Substitutions in a nanobody modelled against a 4VR domain protein

The target was a 4-vinyl reductase (4VR) domain-containing protein from Spirochaetota, possibly a single domain of it. The binder was a 113-residue nanobody, and both chains are numbered sequentially as shown.

Target: MKITFNQQFDSERMRQYINQDPSVLHCHHYATLYTKLALDMQELQAPRLLSESMEEAMYTVFKKYFVCDNISSLQDKIKVTEEIFRLTGLGLLEIRFNSERGSAVMKHSHLDEGWIKKWGHAKHPVNFTGQGYIAAAFAVISDEWIGSYEVKEIKSIVCGDSFSEFSVQKKDGRN

Starting nanobody: EVQLVESGGGVVQPGGSLRLSCVASRIPISLLRMAWYRQTPGNQRDWLATILRSGDPYYADSVKGRFTVSRDNAKNTVYLQMNSLRPEDTALYYCRDSLYDYWGQGTLVTVSS

Backbone model:
């Protein structure tokens, strides 16, 4: 399925847009920097804050996309969330959707590969923004509200695994 | 430790309005995704609204169009504006943050003629 992925450059403001959202090109230094800062500040819940921030951003992006492009089928929703990851250069994402318990796999990951290039292998997974992305994807695919899914990276390229894998579980929305 | 304190509850006639406040201490709410819940007698807590760090709001169908959630980061406060109140809106109202999973103590809203 081809998806809408419109790039526009405003030469007056020197600003790039992807599907009308302001964007900027980054190398791995930016992604690994904010990830390392989050890891170093665990006492402030910075890894969770980073995941939730990505989740909020991508939930908004996906919801807007689904409305604007009339995306309603389960398979099309999955494909859109996978393709946006690929076309933005984040890596190769596969969503293995199940509304109660699912998973996701990244065979390539800009963040993890950049981390290895910059600091070498890690002892634990560090792709907190990937967790947020996947949480947003599951929420919009299932037509649930934001925060409905918990995502945990259980295998990681930075740890020496051949791919990264995320477990996904629907949260009980009640207290 | 984060503390959340709700206020603004009270007794109001059907069709009336109330504005609830939730003040956070010891953490800027700019770091928090905030939500409102309510609990009716004999029932579990129901989600009503969530406001993202961006200010983007989301609502349960039961209150959409009647309730408005907002935030004022400078005052470290989240609001729930409740309009067109009905007797079934009578409940104890809570705010909650998603980062630390803290709850407030609640503020009582009674809608009766």
């Amino acid at each position: 399925m081809k998806i809408t992925f419109n790039q526009q450059f405003d030469s007056e403001r020197m600003r790039q847009y992807i599907n009308q959202d302001p964007s900027v090109l980054h190398c791995h230094h930016y992604a690994t920097l904010y990830t390392k800062l989050a890891l170093d500040m665990q006492e402030l819940q910075a890894p969770r804050l980073l995941s939730e921030s990505m989740e909020e951003a991508m939930y908004t992006v996906f919801k807007k996309y689904f409305v604007c492009d009339n995306i309603s089928s389960l398979q099309d929703k999955i494909k859109v969330t996978e393709e946006i990851f690929r076309l933005t250069g984040l890596g190769l994402l596969e969503i293995r959707f199940n509304s109660e318990r699912g998973s996701a796999v990244m065979k390539h990951s800009h963040l993890d590969e950049g981390w290895i290039k910059k600091w070498g292998h890690a002892k634990h997974p560090v792709n907190f923004t990937g967790q947020g992305y996947i949480a947003a994807a599951f929420a919009v695919i299932s037509d649930e509200w934001i925060g409905s899914y918990e995502v945990k990276e259980i295998k990681s390229i930075v740890c020496g695994d051949s791919f990264s894998e995320f477990s996904v579980q629907k949260k009980d929305g009640r207290n | 430790e984060v503390q959340l304190v709700e206020s603004g509850g009270g007794v109001v006639q059907p069709g009336g309005s109330l504005r609830l406040s939730c003040v956070a201490s010891r953490i800027p709410i700019s770091l928090l995704r905030m939500a409102w819940y309510r609990q009716t007698p004999g029932n579990q807590r129901d989600w009503l609204a969530t406001i993202l760090r961006s200010g983007d709001p989301y609502y349960a169908d039961s209150v959409k169009g009647r309730f408005t959630v907002s935030r004022d980061n400078a005052k470290n406060t989240v609001y729930l504006q409740m309009n067109s109140l009905r007797p079934e809106d009578t409940a104890l109202y809570y705010c909650r943050d998603s980062l630390y999973d803290y709850w407030g103590q609640g503020t009582l809203v009674t809608v009766s003629s």

The target site centred on a helical stretch carrying acidic E52, E55 and E56, basic R48, and hydrophobic L49 and Y59. Its loops contributed residues including L44, Q45, W145 and I146. All structures and effects described here came from a structural model and, though plausible, remain unverified predictions.

1. R33K with S98A was predicted to diminish binding greatly. Binder R33 (CDR1) had formed salt bridges with target E55 and E56 and lain against E52 and I146, while binder S98 (CDR3) had hydrogen-bonded to target E52 and, through its backbone, R48. The mutant could not be placed reliably. Lysine lacks arginine's broad guanidinium group and alanine lacks a hydroxyl, so either could have been responsible.

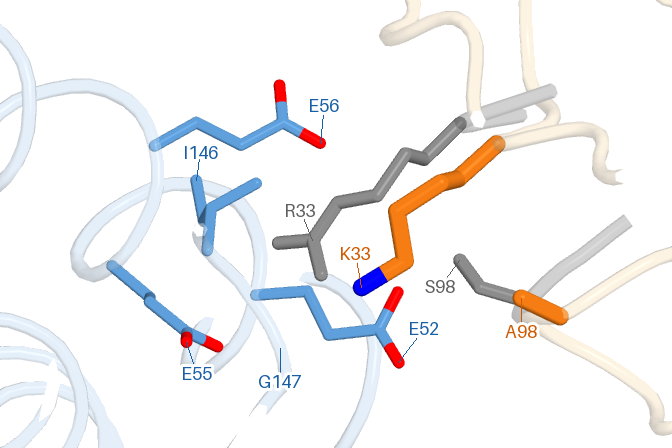
R33K and S98A near target E52, E55, E56 and I146, with old side chains gray, new ones orange and target residues blue. Throughout, dashed lines are the polar contacts of just the one model drawn; the discussion ignores those that don't recur across predictions.

2. S98F with L99K gave a much poorer predicted binder, with no dependable pose. Binder L99 (CDR3) had rested against target Q45, R48 and L49. Lysine may have been repelled by that arginine, while phenylalanine added bulk and removed the hydroxyl available to target E52.

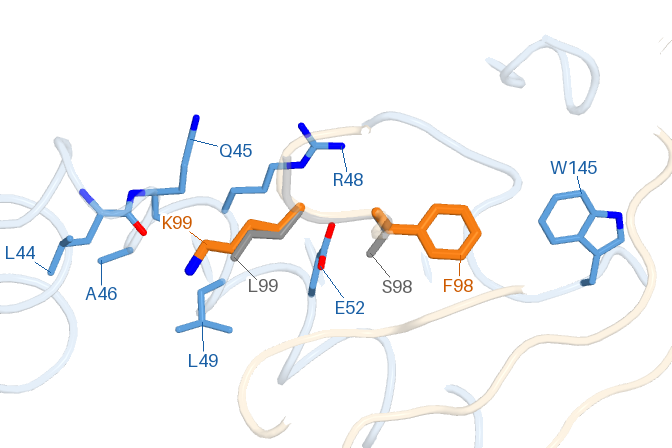
S98F and L99K, overlaid on the earlier pose, near target Q45, R48, L49 and E52.

3. L99D alone was predicted to be very harmful, and the model found no convincing complex. Aspartate might in principle have paired with target R48, but the result suggested that leucine's nonpolar contact with target Q45, R48 and L49 mattered more.

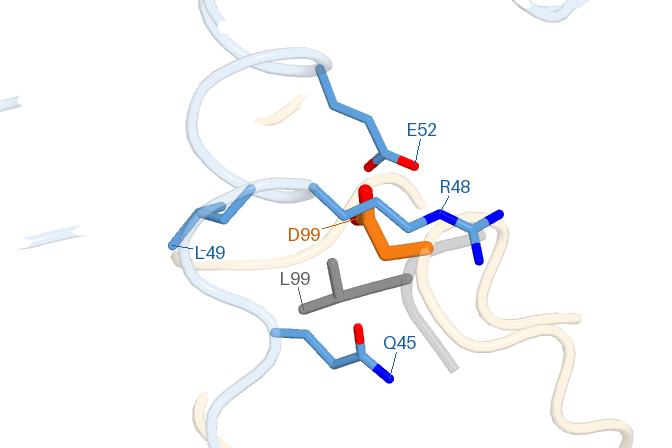
L99D, overlaid on the earlier pose, near target Q45, R48, L49 and E52.

4. R53Q with Y58L, both in CDR2, was predicted to weaken binding sharply. Binder R53 had touched target L49 and formed salt bridges with E52 and E56, and binder Y58 had leaned on target Y59. No reliable pose remained. Loss of the charge, the aromatic ring or both could have explained this.

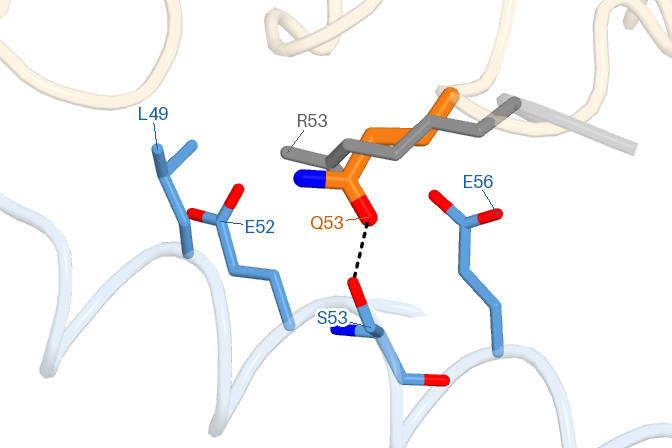
R53Q near target L49, E52, S53 and E56.

5. D56N with L99S produced a far poorer predicted binder, whose placement was uncertain. Binder D56 (CDR2) had made no consistent target contact. The likelier cause was therefore the small, polar serine, which could not reproduce leucine's packing against target Q45, R48 and L49.

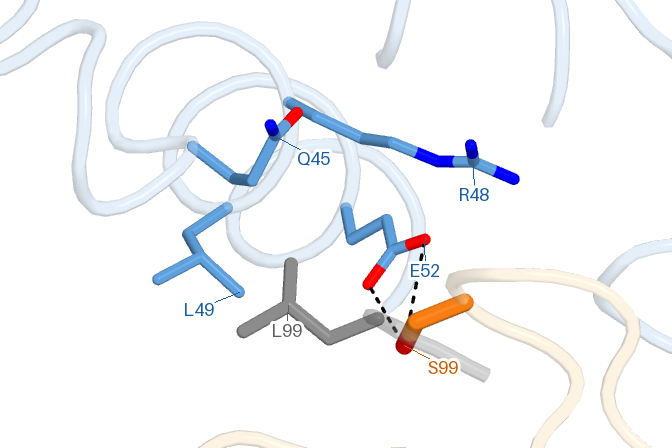
L99S near target Q45, R48, L49 and E52.

6. L52I was predicted to boost binding greatly and became the running best. In CDR2, isoleucine touched target E56 and I146 just as leucine had, and binder Y100 (CDR3) gained contact with target L44. Branching nearer the backbone may have improved the fit or steadied the loop, but the contacts did not explain so large a gain.

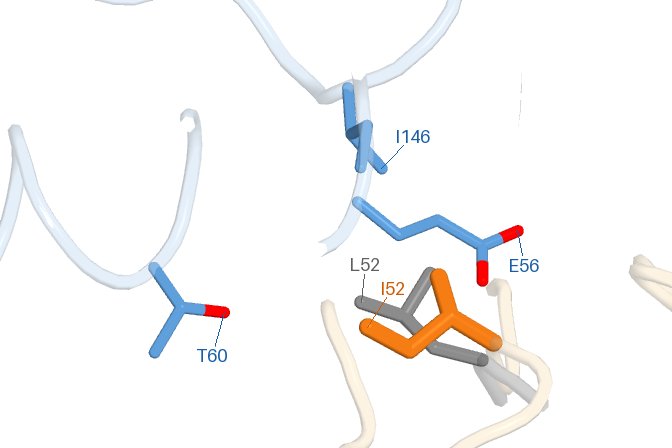
L52I near target E56, T60 and I146.

7. L99F, made on the L52I design, was predicted to be very harmful. The packing against target Q45, R48 and L49 gave way to an uncertain pose. Phenylalanine is also nonpolar, so this spot appeared to require leucine's size and shape as well as its hydrophobicity.

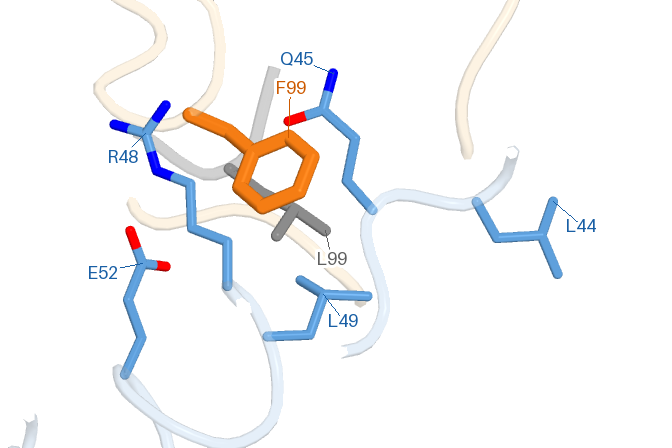
L99F near target L44, Q45, R48, L49 and E52.

8. P57I with R96Y gave a better predicted binder, and both were carried forward. Binder position 57 (CDR2) made no lasting target contact before or after. In CDR3, R96 had grazed target N175, whereas Y96 grazed K171. Binder T50 (CDR2) gained contact with target I146, while binder Y100 lost its packing and hydrogen bond with target L44. Removing a positive charge near a lysine, or freeing the loop from proline, may have helped, but the contacts favored neither explanation clearly.

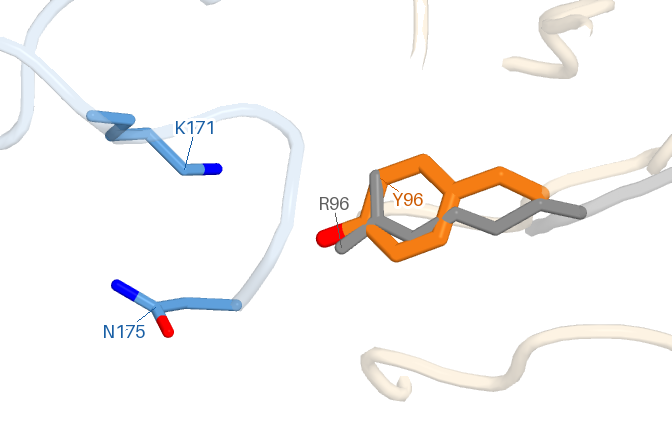
R96Y near target K171 and N175.

9. R33K with Y58F was predicted to diminish binding severely, leaving no trustworthy pose. Besides its salt bridges, binder R33 had hydrogen-bonded to the backbone of target E52, an arrangement lysine would struggle to match. Phenylalanine also removed the hydroxyl that linked binder Y58 to target T60. R33K was common to this mutant and the first, which cast suspicion on it without isolating it.

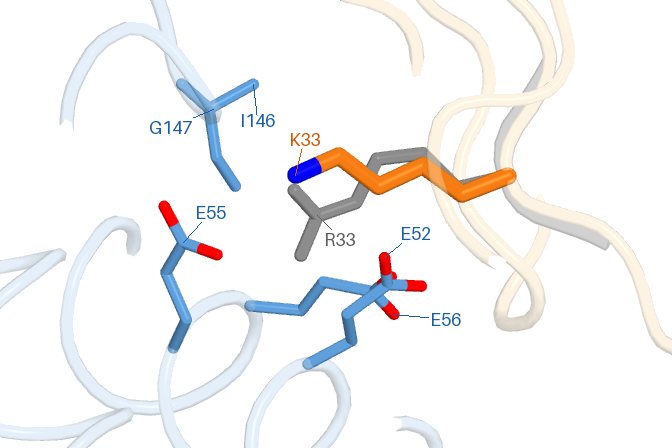
R33K, overlaid on the earlier pose, near target E52, E55, E56 and I146.

10. Y100L was predicted to be harmless but brought no clear gain, so the running best kept tyrosine. Leucine lay against target Q45 as tyrosine had, suggesting that this contact needed neither a ring nor a hydroxyl.

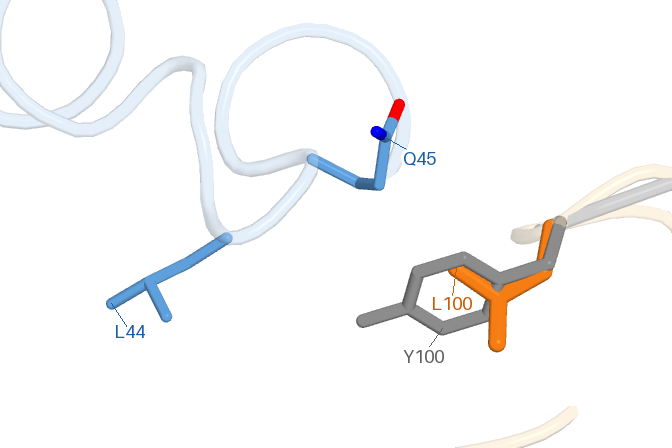
Y100L near target L44 and Q45.

11. R33F with Y96V yielded a much poorer predicted binder that the model could not position reliably. Phenylalanine could not replace the salt bridges from binder R33 to target E55 and E56. This seemed the likelier cause, since binder Y96 had only brushed target K171, although the substitutions were not separated.

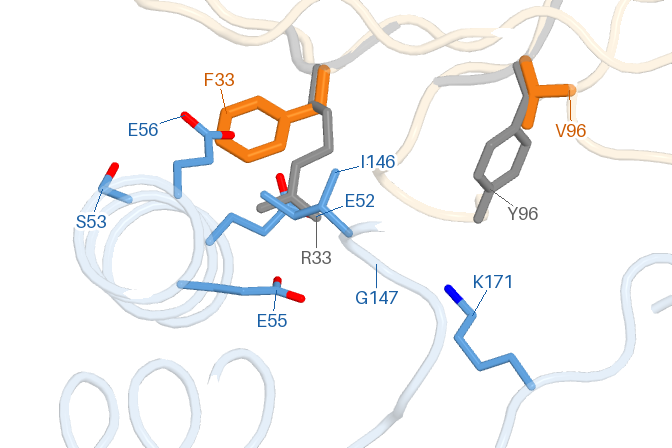
R33F and Y96V, overlaid on the earlier pose, near target E52, E55, E56, I146 and K171.

12. T50S with Y58F was predicted to be helpful, and both entered the running best. Binder S50 only skimmed target I146, where threonine had packed more fully. Binder F58 stayed against target Y59 but lost the hydrogen bond to T60. These reduced contacts did not account for the gain. That hydrogen bond was dispensable here, however, which pointed further toward R33K as the problem in mutant 9.

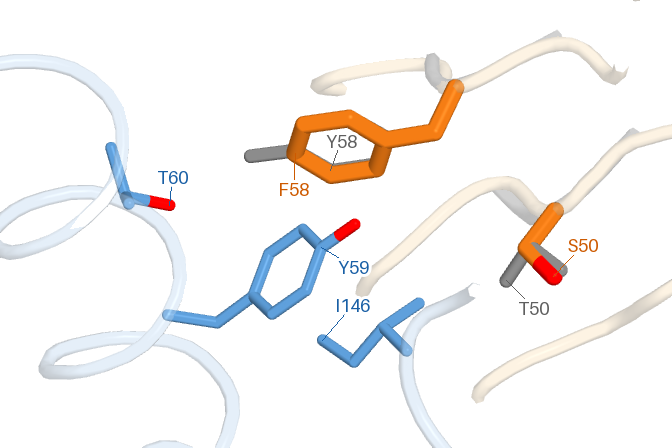
T50S and Y58F near target Y59, T60 and I146.

13. R53H with L99G was predicted to be very harmful and gave no credible complex. Histidine, shorter and mostly neutral, was unlikely to sustain the salt bridges from binder R53 to target E52 and E56. Glycine left no side chain to meet target Q45, R48 and L49. Either loss might have sufficed.

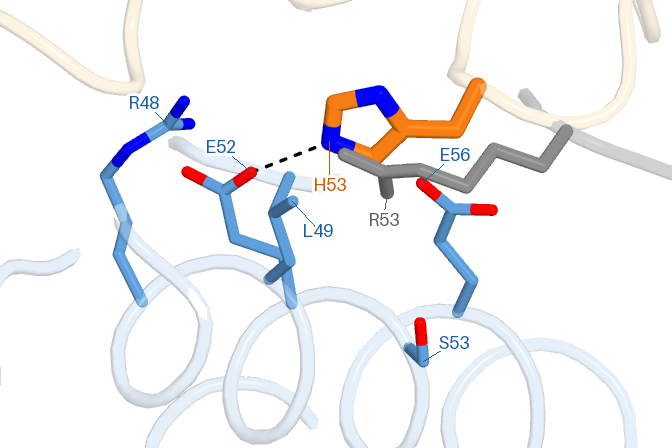
R53H near target R48, L49, E52, S53 and E56.

14. R53N alone made a far poorer predicted binder, again without a settled pose. Asparagine is polar but short and uncharged. The result suggested that the binder needed arginine's charge and reach to pair with target E52 and E56 while lying against L49, consistent with the glutamine and histidine mutants.

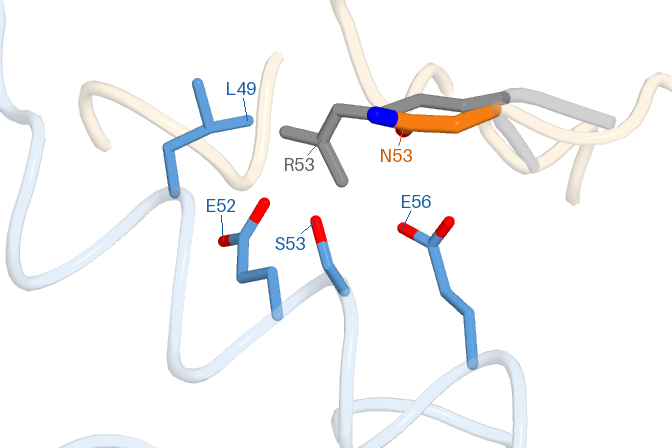
R53N, overlaid on the earlier pose, near target L49, E52, S53 and E56.

15. L99D with Y100D was predicted to diminish binding drastically, and no reliable pose emerged. The aspartates replaced side chains that had covered target Q45, R48 and L49, and brought negative charge toward the acidic helix. L99D had already been very harmful in the model on its own, so the effect of Y100D remained unknown.

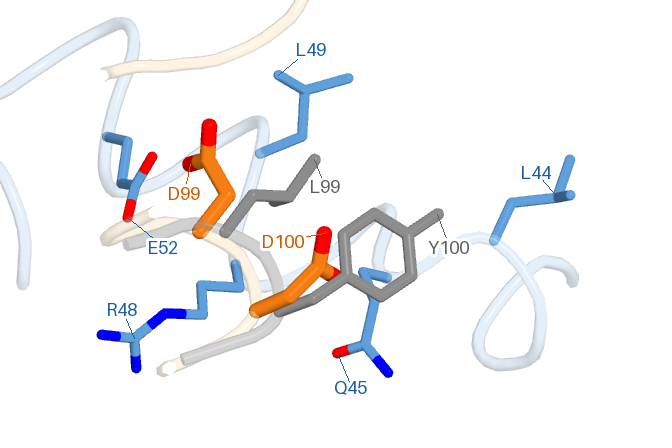
L99D and Y100D, overlaid on the earlier pose, near target L44, Q45, R48, L49 and E52.

The best design overall was mutant 12, carrying T50S, L52I, P57I, Y58F and R96Y. It was a far better predicted binder than the starting nanobody, with a confidently modelled interface.

Final nanobody: EVQLVESGGGVVQPGGSLRLSCVASRIPISLLRMAWYRQTPGNQRDWLASIIRSGDIFYADSVKGRFTVSRDNAKNTVYLQMNSLRPEDTALYYCYDSLYDYWGQGTLVTVSS

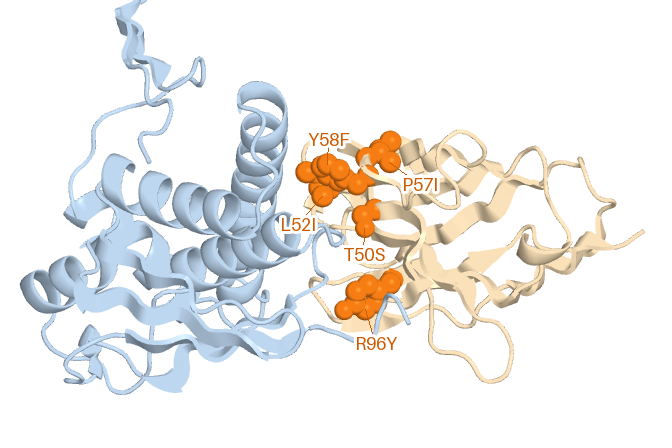
The final complex, with the target pale blue, the binder pale orange and side chains that differ from the start as orange spheres.

Against this target, the predictions favored long, positively charged arginines at binder positions 33 and 53, facing the acidic patch of target E52, E55 and E56. They favored leucine at binder 99 against target Q45, R48 and L49, and isoleucine over leucine at binder 52 against target E56 and I146. The best design also kept a small hydrogen-bonding serine at binder 98 for target E52 and an aromatic ring at binder 58 for target Y59, though neither was tested alone. Its framework residues W47 and Y37 met target W145 and G173, respectively.

Binder position 100 accepted tyrosine or leucine, and positions 50, 57 and 96, with little or no target contact, changed as part of favorable pairs. The predictions argued against shortening or neutralizing either arginine, with firmer evidence at 53 than at 33, and against charged, very small or aromatic residues at binder 99.